User: The target is a nucleotidyltransferase family protein from an Elusimicrobiota bacterium.

Target sequence: MDLKHALQELVEGFAAREIDAALIGGFALGALGVPRSTMDIDFLVDGTALEKLESLMSGLGYRKEFATENVSQYLAAGEDGVEVDFIHAFRPVSVKMLKEAITVDIFGGGLKTKVLRPEDIIGLKVQAMVNNPDRKNRDSADIESLAANGSLDWERIAPYYSMFGMEKDFEALKGKYGGKR

Starting minibinder: MSKLLKKLEKQLKKVVKKINKKIKKTGKSDDKKLFKQLEKIFEKVEKNFGKKEAEKAKKNFYRSINYLV

Modelled complex:
């Protein structure tokens, strides 16, 4: 099992089926210049394309292991099968994240893929920490790594914090990293 | 999957559905009672089925709330 090969097949499959999807999670951090070990592949996917998605994943040898209206999880056949997780973009905020995702070259230029903007990955991580306190240390560290890695659009980030009443955390982050790079 | 695990996951889906309804109506996920219900069910999963199964359930069900407004 090879995560690089699995990612290539997925990205090519999305393109062939016109499924709009963008990397999130650990591979997205890596694509944006923040290396992370990861054991699964995570995407934000167009919520209107779920029938096409299911057909593609079945054709690639994945089985759906879990699903709600908002997420789905697929596992490749075999002993060390790759896990692929999807968040379904239905709401205006997530549809906008997907629409404004950026295309990057990964694996030394061997594959082009959509990746969420770092500001939007930060938004997803803020929500993850609010929903699950056990993620606070890991997701906070990832947010700081993204902020240290490049120049961010702080006006885009601010609403993600304020919607959860986390204005103090936002000001601390911006105060530490919000100077000119 | 055991009968008890299926029952606990059905309970988790019901609580997540209530949380998502509140998010749709108010734009916020601030119902502490519903989140405490989730945590109690996750504790039952851990006690009966171990840490790995509880972590799997937490991943799946917290990500089902990962729904920006």
């Amino acid at each position: 099992m090879d995560l690089k090969h699995a990612l290539q097949e997925l990205v090519e499959g999305f393109a062939a089926r016109e499924i709009d999807a963008a990397l999130i999670g650990g591979f997205a951090l890596g694509a944006l210049g923040v290396p992370r070990s990861t054991m699964d592949i995570d995407f934000l996917v167009d919520g209107t394309a779920l029938e096409k998605l299911e057909s593609l994943m079945s054709g690639l040898g994945y089985r759906k292991e879990f699903a709600t209206e908002n997420v789905s999880q697929y596992l490749a056949a075999g002993e060390d099968g790759v896990e692929v997780d999807f968040i379904h973009a239905f709401r205006p905020v997530s549809v906008k994240m997907l629409k404004e995702a950026i295309t990057v070259d990964i694996f030394g230029g061997g594959l082009k893929t959509k990746v969420l903007r770092p500001e939007d990955i930060i938004g997803l991580k803020v929500q993850a920490m609010v929903n699950n306190p056990d993620r606070k240390n890991r997701d906070s560290a990832d947010i700081e790594s993204l902020a240290a890695n490049g120049s961010l659009d702080w006006e885009r980030i601010a609403p993600y914090y304020s919607m959860f009443g986390m204005e103090k955390d936002f000001e601390a982050l911006k105060g530490k990293y919000g100077g000119k790079r | 999957m055991s009968k008890l695990l299926k029952k606990l996951e059905k309970q988790l889906k019901k609580v997540v559905k209530k949380i998502n309804k509140k998010i749709k109506k108010t734009g916020k996920s601030d119902d502490k009672k519903l989140f405490k219900q989730l945590e109690k069910i996750f504790e039952k999963v851990e006690k009966n089925f171990g840490k790995k199964e509880a972590e799997k359930a937490k991943k799946n069900f917290y990500r089902s709330i990962n729904y920006l407004v």

Reply: Every structure and change in binding here is a prediction, not a measurement.

User: Binder Tyr62 rests on target Asn131 and Asn132, and binder Arg63 forms salt bridges with target Asp42 and Asp85. Evaluate the effect of Y62Q+R63A on affinity.

Reply: Predicted affinity decreases, so the start remains the working design. Gln62 adds hydrogen bonds to both asparagines, but Ala63 only grazes target Val71. Losing the salt bridges probably outweighs the gain.

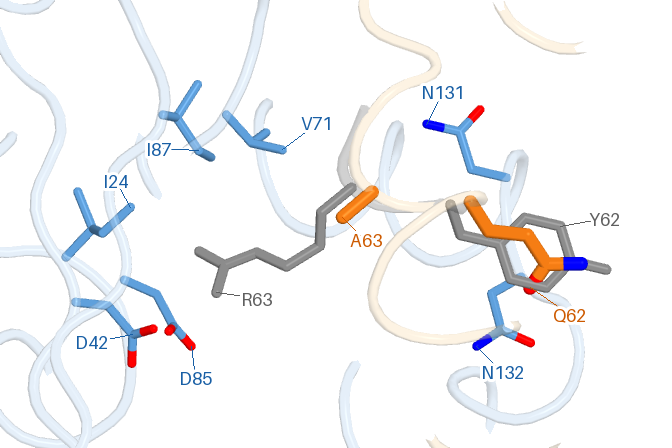
Y62Q+R63A, with old side chains gray, new ones orange and target residues blue, including Asp42, Asp85, Asn131 and Asn132. Each close-up shows one of several predicted models, with close polar atoms joined by dashes; the text counts only contacts that most of the models share.

User: In the binder's third helix, Lys59 pairs with target Asp40, Glu83 and Asp85, and Phe61 lies against target Phe66. Would you expect K59Y+F61N to help engagement?

Reply: Yes, it is predicted to help, and this becomes the working design. Tyr59 hydrogen-bonds to target Asp42 and Asp85, while binder Arg63 now reaches target Val71 and the Phe86 backbone. Asn61 hardly meets Phe66. Tyrosine may suit the acidic patch by combining packing with a hydrogen-bond donor, though neither mutation is tested alone.

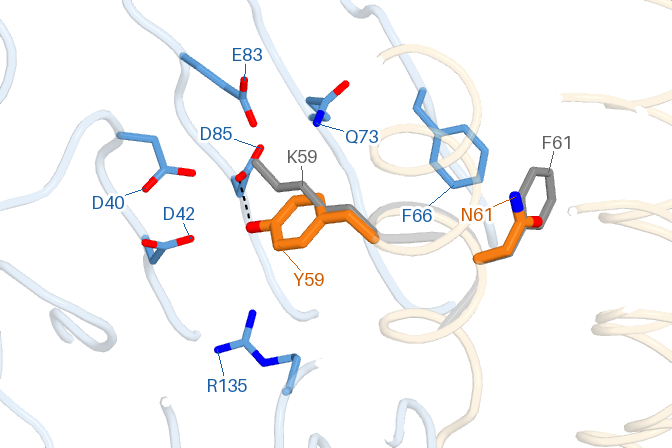
K59Y+F61N beside target Asp40, Asp42, Phe66 and Asp85.

User: Besides those contacts of Tyr59, Asn61 and Arg63, the binder's tail sets Leu68 against target Gln127, Tyr160 and Met163. Explain briefly how Y59M+N61S+R63E+L68N changes binding.

Reply: It erodes predicted binding severely, and no reliable complex emerges. Plausibly, Glu63 repels the target's aspartates and Asn68 is too polar to replace leucine.

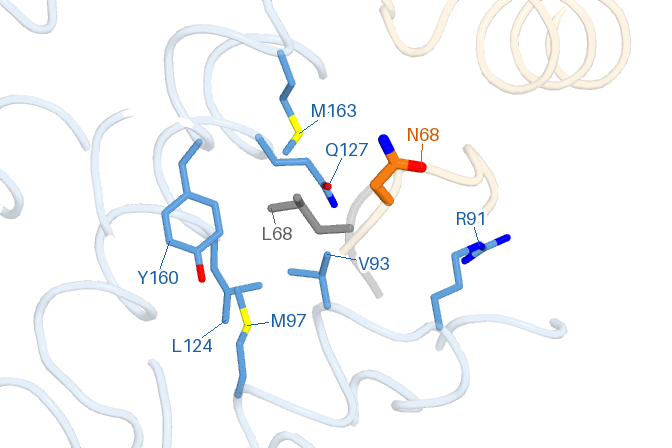
L68N among target Met97, Gln127, Tyr160 and Met163.

User: Lys13, in the binder's first helix, touches target Phe66 and hydrogen-bonds to the Ala67 backbone. With Leu68 also changed at its Tyr160 and Met163 site, does K13M+L68K do anything to binding?

Reply: Yes, it weakens predicted binding. Met13 loses the hydrogen bond. Lys68 reaches target Phe164 and the Met163 backbone but leaves Tyr160. A charge probably suits this largely hydrophobic pocket poorly, although either mutation could be responsible.

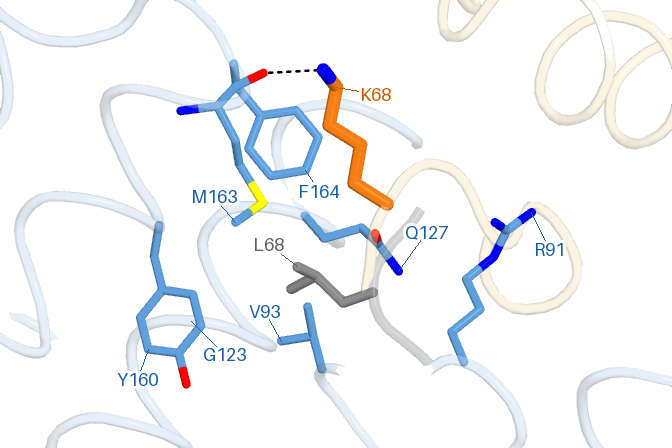
L68K near target Gln127, Tyr160, Met163 and Phe164.

User: Binder Phe35 brushes target Asn131, binder Asn60 contacts target Phe66 and Gln73, and binder Asn61 and Arg63 lie by target Phe66 and Asp85, respectively. Would F35M+N60M+N61D+R63F tighten or loosen the grip?

Reply: Loosen it greatly, the prediction says. There is no trustworthy placement to inspect, but removing the hydrogen-bonding side chains at 60 and 63 may contribute.

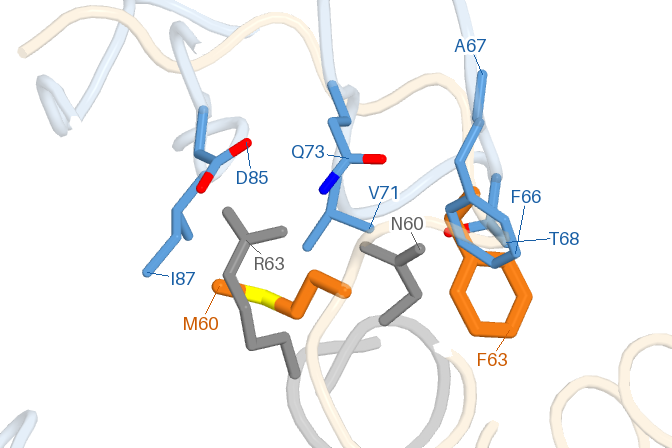
R63F+N60M laid onto the working design's pose, near target Phe66, Val71, Gln73 and Asp85.

User: Binder Asn66 touches target Asn70 and Arg91, while binder Lys13, Tyr59 and Leu68 hold target Ala67, the aspartates and the pocket, respectively. Does K13L+Y59N+N66L+L68F impair binding?

Reply: Yes, modelled binding is impaired. Leu66 still meets Asn70, and Phe68 reaches further across the pocket, to target Val93, Met97 and Leu124. However, Asn59 leaves the aspartates, and Leu13 and Arg63 lack the earlier bonds to the target backbone. The fuller pocket apparently cannot compensate.

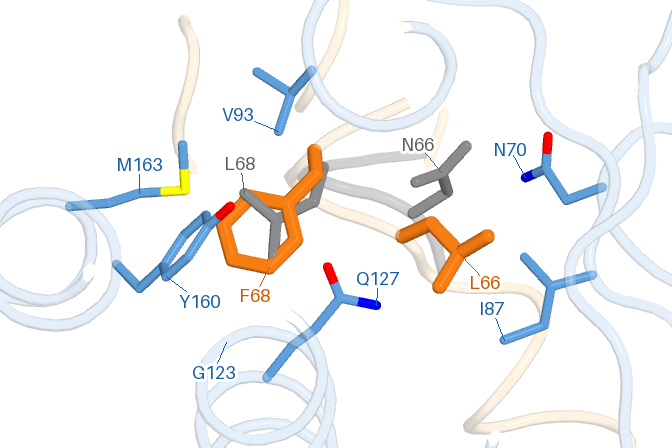
L68F+N66L with target Asn70, Val93, Gln127, Tyr160 and Met163.

User: Binder Asn60 hydrogen-bonds to target Gln73, and binder Tyr67 leans on target Gln127 and Phe164. Evaluate the effect of N60D+Y67F on affinity.

Reply: Computed affinity decreases. Asp60 keeps target Phe66 but loses the Gln73 bond, Phe67 loses Phe164, and binder Arg63 releases the target's Phe86 backbone. Extra negative charge near the acidic patch may also hurt.

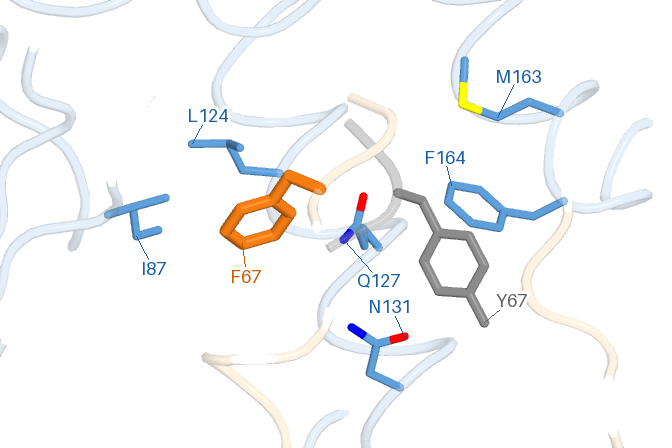
Y67F beside target Gln127, Asn131 and Phe164.

User: Binder Tyr59 bonds to target Asp42 and Asp85, and binder Asn61 skims target Phe66. Would you expect Y59W+N61E to help engagement?

Reply: No, predicted engagement seems unaffected, so the working design stays. Trp59 keeps the packing and hydrogen bond with Asp85, though not the bond to Asp42, and Glu61 settles against Phe66. Another large aromatic donor appears acceptable at 59.

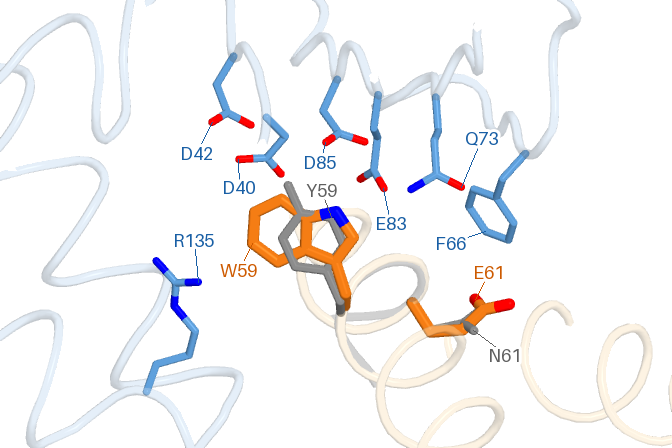
Y59W+N61E near target Asp42, Phe66 and Asp85.

User: Binder Lys58 forms a salt bridge with target Asp134, and binder Tyr62, Tyr67 and Leu68 cover target Asn131, Phe164 and Tyr160, respectively. Explain briefly how K58N+Y62R+Y67E+L68Q changes binding.

Reply: It sharply erodes predicted binding. Asn58 trades the salt bridge for a hydrogen bond to target Asn132, and Gln68 retains only Met163 in the pocket. Arg62 and Glu67 largely keep their neighbours, so the lost charge pair and hydrophobic packing are the likelier causes.

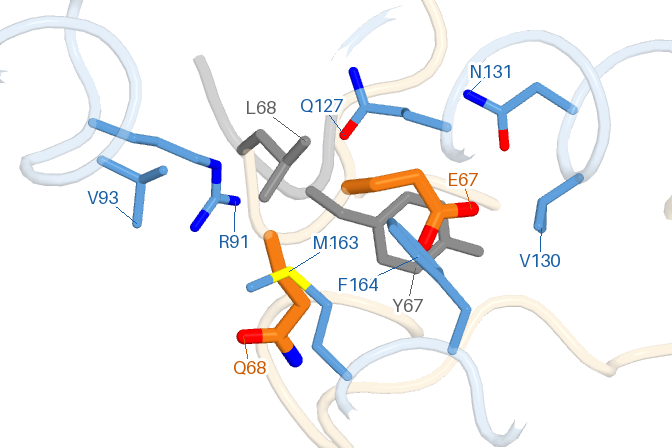
L68Q+Y67E with target Arg91, Gln127, Met163 and Phe164.

User: The binder's last residue, Val69, touches target Ile87, Arg91 and Ser94, and its Tyr62 sits on target Asn131 and Asn132. Does Y62Q+V69T do anything to binding?

Reply: Not really; it is predicted to be neutral and is not kept. Gln62 hydrogen-bonds to both asparagines, and Thr69 adds backbone bonds to target Phe90 and Ser94, with no evident benefit. Tolerance of Gln62 here suggests that R63A drove the first mutant's loss.

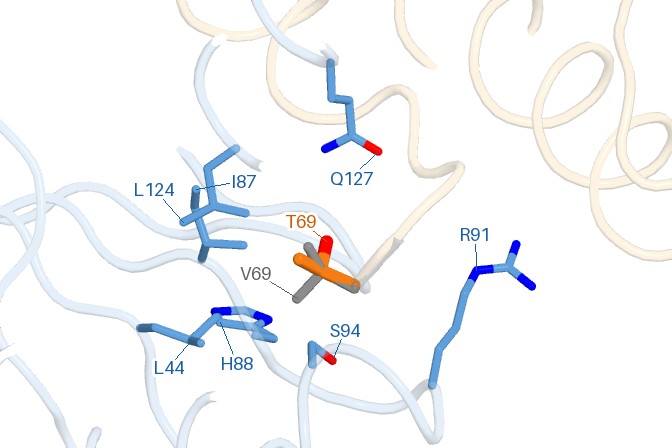
V69T beside target Ile87, Arg91 and Ser94.

User: Binder Asn60 and Ser64 hydrogen-bond to target Gln73 and Thr68, respectively, while the tail's Leu68 and Val69 meet the pocket and target Ile87. Would N60V+S64M+L68Y+V69N tighten or loosen the grip?

Reply: It is expected to loosen it drastically, and the binder finds no convincing position. Lost hydrogen bonds and crowding where the small serine sat are possible causes.

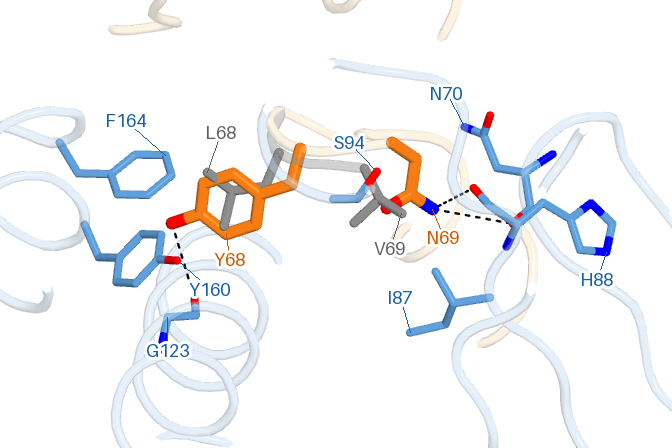
L68Y+V69N among target Ile87, Ser94, Tyr160 and Phe164.

User: Binder Asn60 contacts target Phe66 and Gln73, and binder Tyr62 contacts target Asn131 and Asn132. Does N60Y+Y62S impair binding?

Reply: Yes, predicted binding is badly impaired, and the complex is too uncertain to assign contacts. Tyrosine may be too bulky at 60, and serine too short at 62 to cover the asparagines.

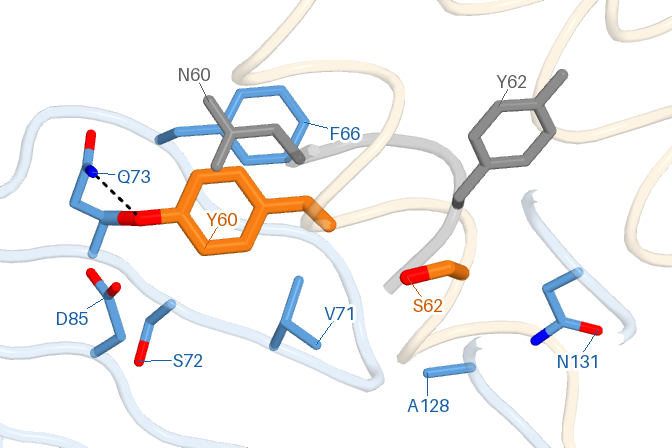
N60Y+Y62S near target Phe66, Gln73 and Asn131.

User: Binder Tyr59 and Arg63 both press on target Asp85, and bond to target Asp42 and Phe86, respectively. Evaluate the effect of Y59H+R63I on affinity.

Reply: Predicted affinity decreases. His59 keeps only a hydrogen bond to Asp85, and Ile63 only packing with target Val71. Isoleucine's side chain cannot bond to the Phe86 backbone, and histidine probably lacks tyrosine's reach.

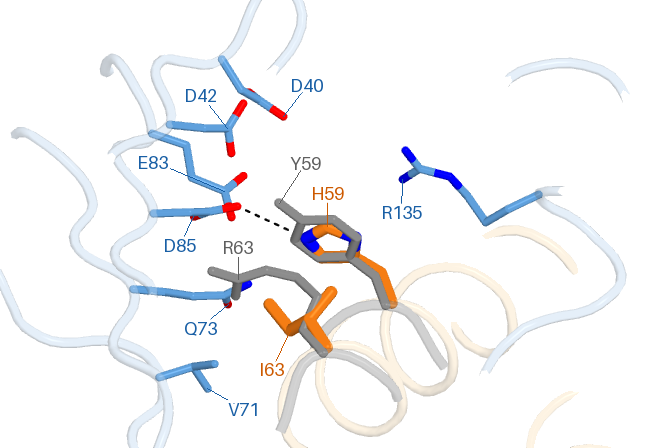
R63I+Y59H with target Asp42, Val71 and Asp85.

User: Binder Lys24 just reaches target Arg91, and binder Arg63 meets target Val71, Asp85 and Phe86. Would you expect K24R+R63K to help engagement?

Reply: No, it is predicted to hinder it. Lys63 forms salt bridges with target Asp42 and Asp85 but loses the Phe86 bond. Arg24 pairs with target Glu69 yet approaches the like-charged Arg91. That repulsion may matter, or position 63 may need arginine's shape as well as its charge.

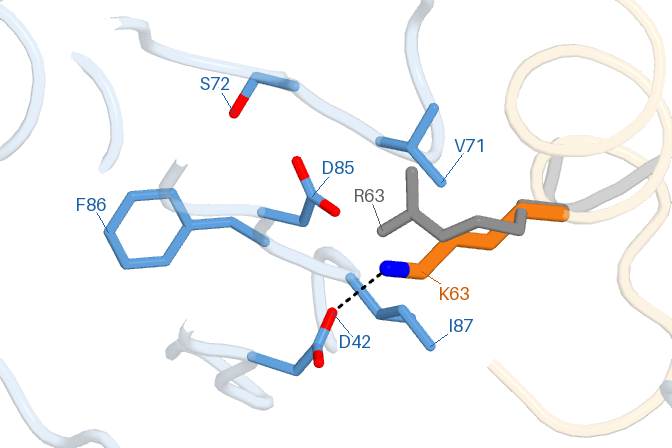
R63K beside target Asp42, Asp85, Phe86 and Ile87.

User: Binder Lys13 and Asn61 adjoin target Phe66, binder Tyr67 lies on target Gln127 and Phe164, and binder Val69 on target Ile87 and Ser94. Explain briefly how K13R+N61F+Y67Q+V69T changes binding.

Reply: It boosts predicted binding, making this the working design. Arg13 keeps the bond to the target's Ala67 backbone, and Phe61 restores the original packing with Phe66. Gln67 retains Phe164 and adds a hydrogen bond to target Asn131, while Thr69 makes backbone bonds to target Phe90, Arg91 and Ser94. Aromatic packing and polar anchoring may work together, but no single mutation can be credited.

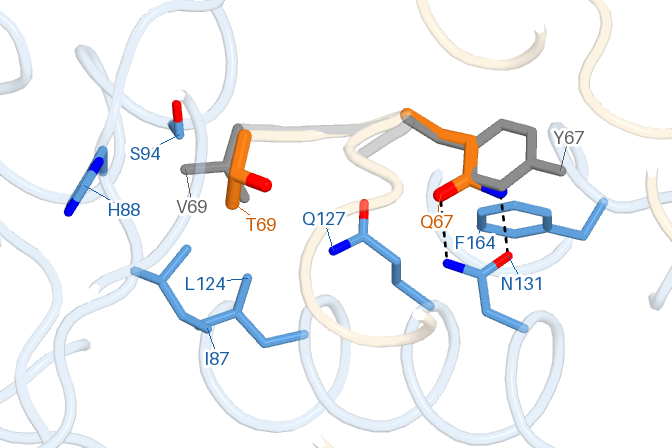
V69T+Y67Q with target Ile87, Ser94, Gln127, Asn131 and Phe164.

User: Which design is best overall?

Reply: The working design, now K13R+K59Y+Y67Q+V69T relative to the start, is predicted to bind far better than the original, with a confidently modelled interface.

Final sequence: MSKLLKKLEKQLRKVVKKINKKIKKTGKSDDKKLFKQLEKIFEKVEKNFGKKEAEKAKYNFYRSINQLT

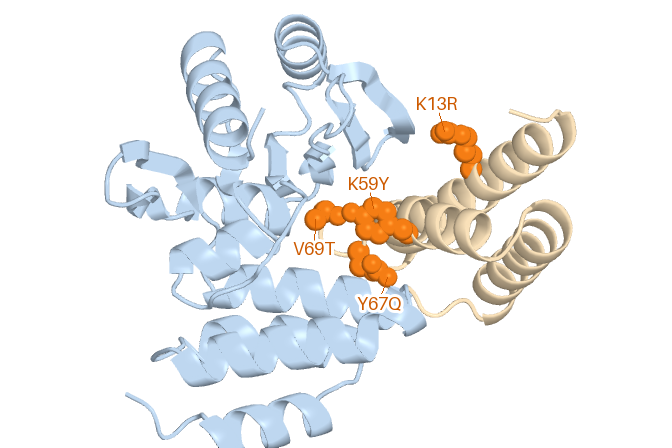
The final complex, target pale blue and binder pale orange, with side chains that differ from the start as orange spheres.

User: What does this target want from a binder?

Reply: The predictions favor an interface carried by the binder's third helix and tail, though each preference is inferred from combined mutations. Facing the acidic patch around target Asp85, they favor a large aromatic hydrogen-bond donor at 59 and arginine at 63. Binder Asn60 and Phe61 suit target Phe66, a small Ser64 suits target Thr68, and Lys58 pairs with target Asp134. Tyrosine or glutamine at 62 covers target Asn131 and Asn132.

In the tail, they favor leucine at 68 against target Tyr160 and Met163, flanked by hydrogen-bonding Gln67 and Thr69. They disfavor mutants that put polar or charged residues at 68, replace Asn60 or Arg63, or shrink Tyr59. Extra contacts in one spot do not reliably repay anchors lost elsewhere.